Engineer: How does a helical minibinder hold on to a site made of strands and loops, where aromatic rings, exposed backbone and charged side chains each call for a different partner? The target is pyrimidine/purine nucleoside phosphorylase.

Target sequence: MTTETIDGVRLTTKANVYFDGKCVSHSFALPDGTKKSVGVVLPATLTFGTAAAEIMECVGGSCEYRLDGSDEWKQSGPGERFQVPANSKFDIRVTEAYHYICHYA

Starting binder, 89 residues: SGEALRVLREAVRIAKREDPESARYKRKMRRMVRRVRRMRLPRRVRRLIVQALEALRDGNEHAFHQHVEELRFQGGPGIAEEIERARRQ

Computed backbone of the complex, before any changes:
Amino acid sequence: MTTETIDGVRLTTKANVYFDGKCVSHSFALPDGTKKSVGVVLPATLTFGTAAAEIMECVGGSCEYRLDGSDEWKQSGPGERFQVPANSKFDIRVTEAYHYICHYA
Amino acid sequence: SGEALRVLREAVRIAKREDPESARYKRKMRRMVRRVRRMRLPRRVRRLIVQALEALRDGNEHAFHQHVEELRFQGGPGIAEEIERARRQ
Repeated sequence: MTTETIDGVRLTTKANVYFDGKCVSHSFALPDGTKKSVGVVLPATLTFGTAAAEIMECVGGSCEYRLDGSDEWKQSGPGERFQVPANSKFDIRVTEAYHYICHYA
Repeated sequence: SGEALRVLREAVRIAKREDPESARYKRKMRRMVRRVRRMRLPRRVRRLIVQALEALRDGNEHAFHQHVEELRFQGGPGIAEEIERARRQ
């Protein structure tokens, strides 16, 4: 149901640390050069911005999210995905650790 | 600060034209990080600028963008807007 492992990647060992540690991720590349990241959001309400479009795939815990221009908080739980447009932003609300894969474009 | 903005704009220009895997590029970015660490800036603003430069050094476009986004709230929208303008050119 959820992705447990990703094999054969070039992992960048230095983490990305956002929001004073409330979100930590590691970037990696697939053999074909496709870039992604895996990360954790700890309990908080945060705003993320996008350059390229992103798909957020839940691999543990859950979150609520709200896309730019919407008043509605939606749920994302294990195995679920949501998309954020390029050059946009979204709010995320987490009450227990939310684990994710971020797919770019 | 005008000096911090000039460093970020220069870093963006370099990142658009040079190979992020090259040792020369990485050295240029490390020098820029050292310059920013010595500037008189609010601690959180300095940290975000350093993080953005380190993301550029590492070819990490997403992290760069997110650190600039956070900078919009900490250092005022002017700095973030100038960086985004330089990136899109």

Analyst: All the structures and outcomes here are computed, so nothing said about binding rests on an experiment. At the start, the binder's fourth helix lies against target Tyr18, Phe19, the stretch from Phe48 to Ala51, and Tyr104. Its third helix and the following loop supply polar contacts, including a salt bridge from binder Glu54 to target Lys14.

Engineer: The first step changes binder histidine 65 to serine, in the fourth helix. What happens?

Analyst: Predicted binding is about the same, so the starting design remains the current lead. His65 rests against target Gly49, Thr50 and Ala51 and hydrogen-bonds to the Thr50 backbone, while serine only grazes Ala51. The contacts don't explain why giving that up costs so little.

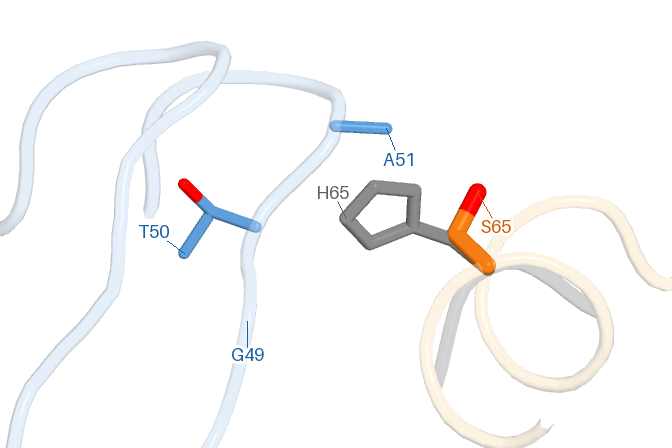
Histidine 65 to serine, with the old side chain in gray, the new one in orange, and target Gly49, Thr50 and Ala51 in blue. Each close-up shows one of several predicted models, with close polar atoms joined by dashes; the text goes by what most predictions agree on, which may be fewer bonds.

Engineer: What about histidine 62 to proline, in the same helix?

Analyst: That is a predicted loss, and it is dropped. His62 hydrogen-bonds to the target's Glu54 and leans on its Tyr104; with proline, the binder has no reliable placement. Proline lacks histidine's polar ring and restricts the backbone, and either could matter.

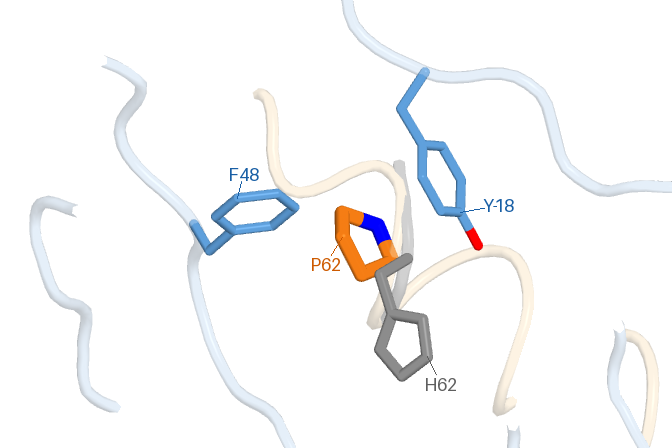
Histidine 62 to proline, with the old binder laid onto the new pose and target Tyr18 and Phe48 drawn.

Engineer: And glutamine 51 to tryptophan, in the third helix?

Analyst: Another predicted loss, so glutamine stays. Gln51 hydrogen-bonds to the backbone of target Val17, whereas the tryptophan variant's pose is uncertain. A bulky ring may be a poor substitute for a slim amide next to backbone.

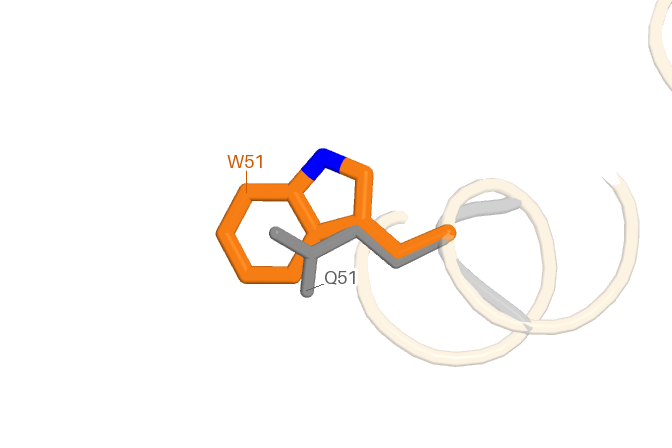
Glutamine 51 to tryptophan, with the old binder laid onto the new pose and no target residue close enough to draw.

Engineer: How does histidine 62 to asparagine fare?

Analyst: It gives a predicted loss and is set aside. No dependable pose shows what replaces the contacts with target Glu54 and Tyr104. Since asparagine is polar and lacks proline's rigidity, the missing ring is a plausible cause of both losses.

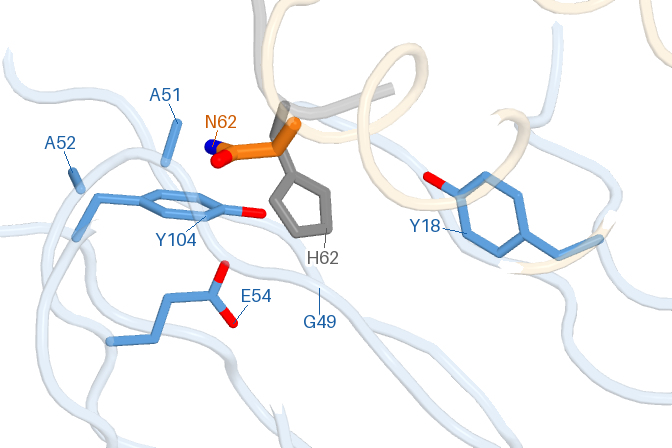
Histidine 62 to asparagine, with target Tyr18, Gly49, Ala51, Ala52, Glu54 and Tyr104.

Engineer: Next is glutamine 66 to asparagine, in the fourth helix.

Analyst: The prediction hardly moves, and Gln66 stays. The shorter amide still meets target Tyr18 and Phe48 but loses the hydrogen bond to the Gly49 backbone, and binder Ala63 leaves Tyr18. Contact with the rings may matter more than that bond.

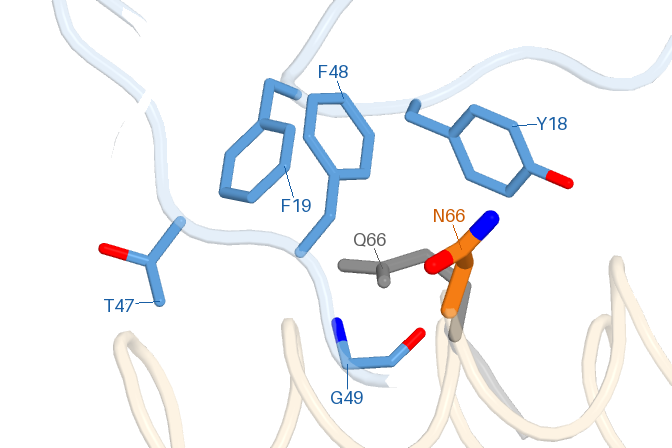
Glutamine 66 to asparagine, with target Tyr18, Phe19, Thr47, Phe48 and Gly49.

Engineer: A turn further along, what does glutamate 69 to phenylalanine do?

Analyst: It brings a large predicted gain and becomes the current lead. Glutamate touches only target Gly49, whereas phenylalanine spreads across Thr47, Phe48, Gly49 and Lys89. Glycine has no side chain, so it probably leaves a flat patch that a ring can cover without the cost of burying a charge.

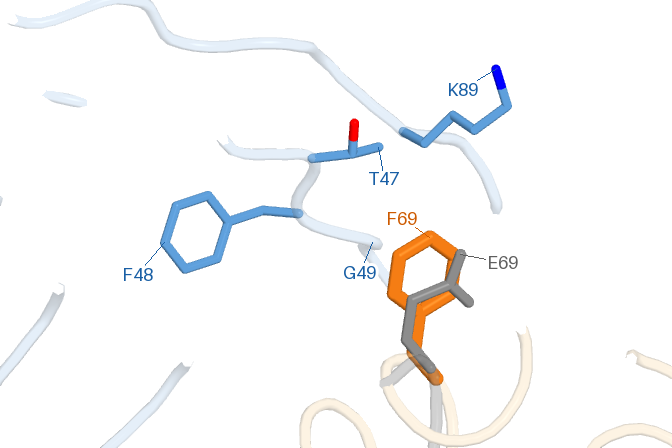
Glutamate 69 to phenylalanine, with target Thr47, Phe48, Gly49 and Lys89.

Engineer: And asparagine 60 to glutamate, in the loop before that helix?

Analyst: A predicted gain, carried forward with Phe69. In the current lead, Asn60 hydrogen-bonds to target Asn16. Glutamate bonds to target Ser27 instead, and binder Ala63 settles against Asn16. A longer side chain with a charged acceptor may suit the serine hydroxyl.

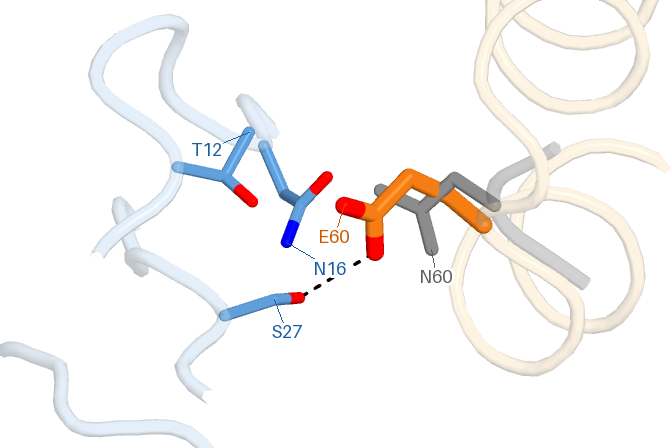
Asparagine 60 to glutamate, with target Thr12, Asn16 and Ser27.

Engineer: What comes of arginine 57 to glutamate, in the third helix?

Analyst: Predicted binding stays level, so the change is not kept. Arg57 puts a positive charge near target Lys14. Glutamate finds no lasting partner, though binder Asp58 gains a salt bridge to that lysine. These charges may be too exposed to water to count for much.

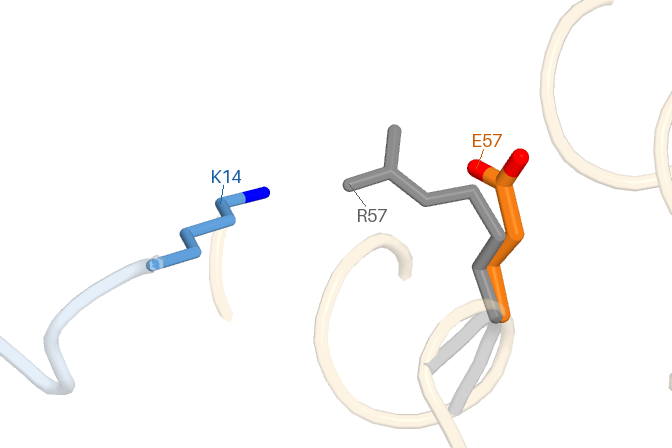
Arginine 57 to glutamate, with target Lys14.

Engineer: How about histidine 62 to tryptophan?

Analyst: It is roughly a tie in the predictions, and His62 remains. Histidine now lies against target Tyr104, and tryptophan keeps that contact while reaching Lys35. Set beside proline and asparagine, this suggests that a ring is useful here but a larger one adds little.

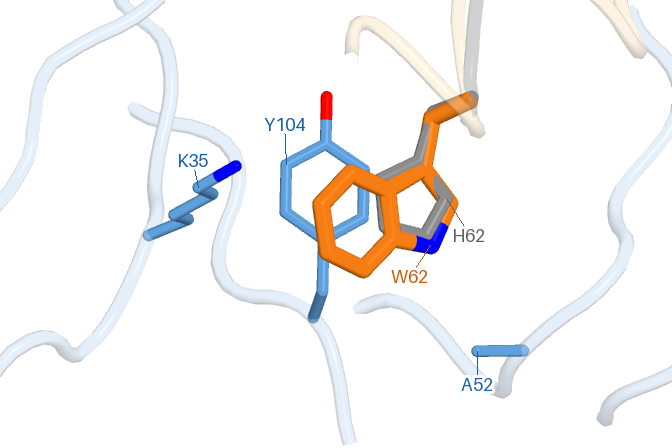
Histidine 62 to tryptophan, with target Lys35, Ala52 and Tyr104.

Engineer: And glutamate 70 to aspartate, in the fourth helix?

Analyst: Neither gain nor loss is predicted, so Glu70 stays. Glutamate rests on target Phe19, while the shorter aspartate only brushes Phe19 and Thr47. Binder Gln66 gains a hydrogen bond to the target's Thr47 backbone, and binder Glu54 loses its salt bridge to Lys14. Those shifts may cancel.

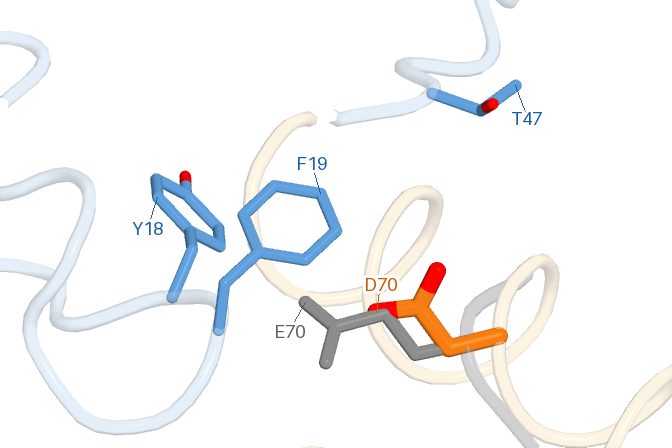
Glutamate 70 to aspartate, with target Tyr18, Phe19 and Thr47.

Engineer: What does arginine 57 to alanine give?

Analyst: Much the same predicted binding, leaving the current lead in place. Alanine removes the like charge near target Lys14 and makes no stable contact, and binder Asp58 again pairs with the lysine. With both reversal and removal neutral, the repulsion appears minor.

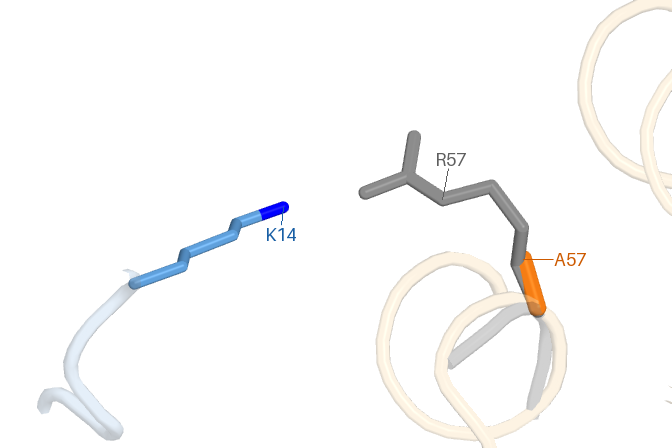
Arginine 57 to alanine, with target Lys14.

Engineer: The next step is histidine 65 to tyrosine.

Analyst: This change yields a predicted gain and joins the current lead. At this stage His65 touches target Thr50 and Ala51 and hydrogen-bonds to the Thr50 backbone. Tyrosine does the same and also covers Gly49. Elsewhere, binder Glu60 gains a hydrogen bond to target Thr12, and binder Phe73 meets target Thr47. Since serine roughly matches histidine, the benefit may come from the larger ring seating the helix better.

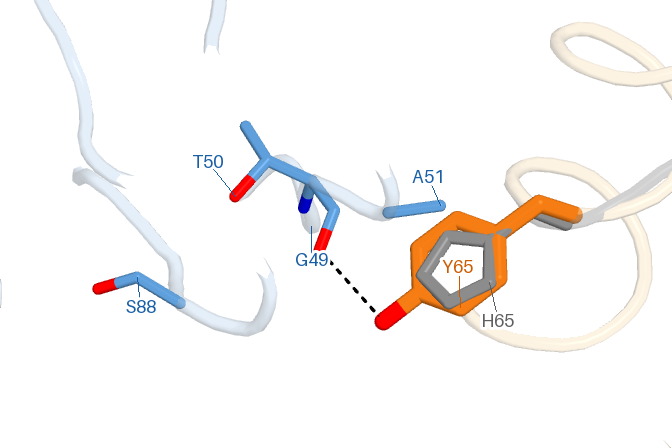
Histidine 65 to tyrosine, with target Gly49, Thr50, Ala51 and Ser88.

Engineer: And phenylalanine 69 to tyrosine?

Analyst: The prediction is essentially unchanged, and Phe69 is retained. Tyrosine still covers target Thr47, Phe48 and Gly49 but loses Lys89. The ring seems to do the work, with no evident benefit from the hydroxyl.

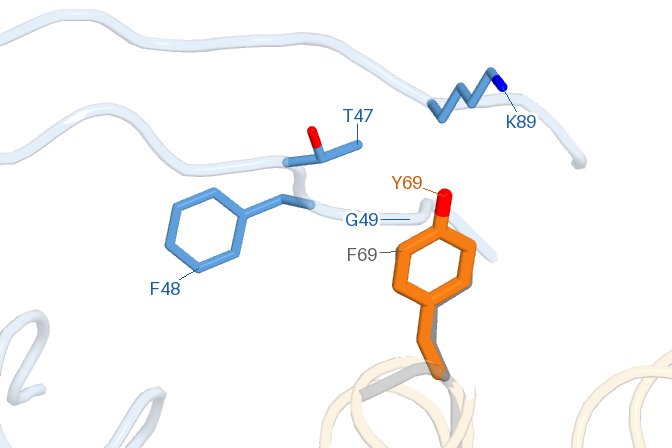
Phenylalanine 69 to tyrosine, with target Thr47, Phe48, Gly49 and Lys89.

Engineer: What about glycine 76 to glutamine, in the loop after the fourth helix?

Analyst: A gain is predicted, and Gln76 is carried forward. Neither residue has a steady hold on the target. Binder Glu70 picks up target Tyr18, while binder Ala63 loses target Asn16, a trade that doesn't clearly explain the result. Replacing glycine might stiffen the loop.

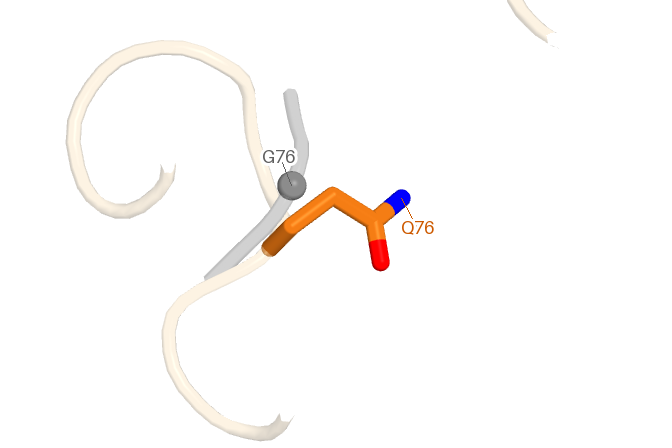
Glycine 76 to glutamine, with no target residue close enough to draw.

Engineer: How does glutamine 66 to phenylalanine turn out?

Analyst: As a large predicted loss, so it is discarded. The ring keeps contact with target Tyr18 and Phe48 and adds Phe19, but the hydrogen bond to the Gly49 backbone goes, and binder Arg88 leaves target Asn87. Asparagine also gives up that bond, at no clear cost, so the likelier cause is a rigid, bulky ring disturbing the fit.

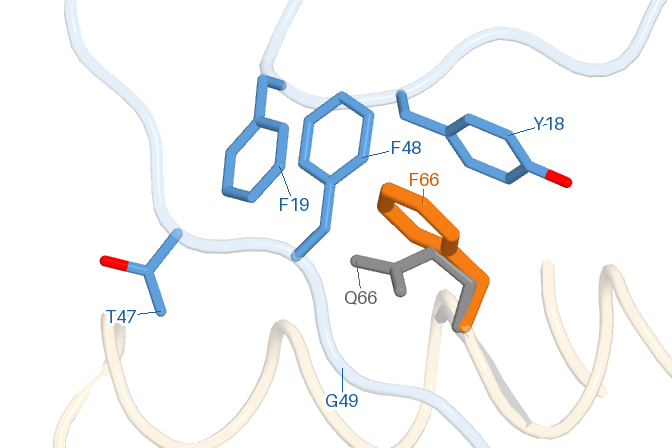
Glutamine 66 to phenylalanine, with target Tyr18, Phe19, Thr47, Phe48 and Gly49.

Engineer: And alanine 23 to proline, in the second helix?

Analyst: Predicted binding holds steady, and Ala23 stays. Neither residue consistently touches the target. Binder Ala63 gains contact with target Asn16 and Tyr18, apparently to little effect.

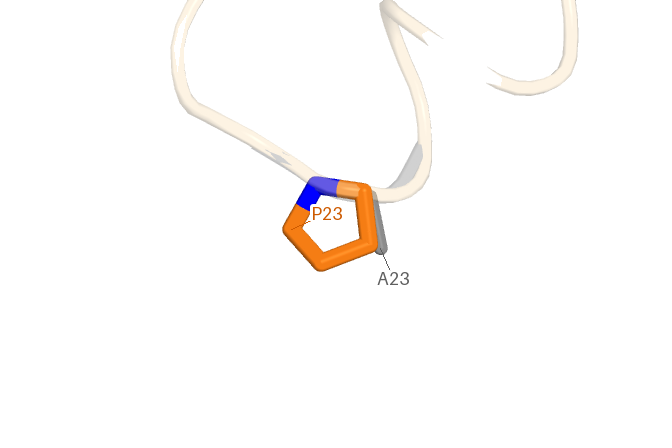
Alanine 23 to proline, with no target residue close enough to draw.

Engineer: Which design ranks best overall?

Analyst: The one combining glutamate 69 to phenylalanine, asparagine 60 to glutamate, histidine 65 to tyrosine and glycine 76 to glutamine. It shows a large predicted gain over the start, and its interface is modelled with confidence.

Final sequence: SGEALRVLREAVRIAKREDPESARYKRKMRRMVRRVRRMRLPRRVRRLIVQALEALRDGEEHAFYQHVFELRFQGQPGIAEEIERARRQ

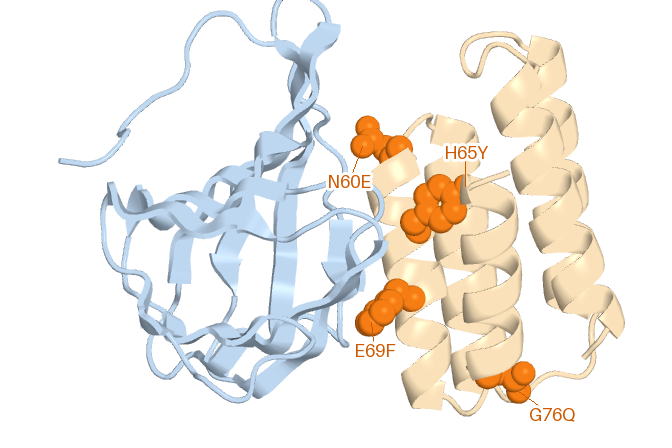
The whole final complex, with the target in pale blue, the binder in pale orange, and side chains that differ from the start as orange spheres.

Engineer: So what does this target want from a binder?

Analyst: The predictions chiefly favor an aromatic ring at binder position 69, phenylalanine or tyrosine, over target Thr47 to Gly49. They also favor tyrosine at 65, although its contacts are not among those of the final interface. Position 62 does best with histidine or tryptophan against target Tyr104, and position 66 with a modest amide against Tyr18 and Phe48. Binder His67, Glu70 and Phe73 complete that face around target Tyr18, Phe19 and Thr47.

In the binder's loops, the predictions prefer glutamate at 60, hydrogen-bonding to target Thr12 and Ser27, and glutamine over glycine at 76. The charge at 57 makes little difference. They argue against proline or asparagine at 62, tryptophan at 51 and especially phenylalanine at 66, where neighboring target rings are no guarantee that another ring will fit.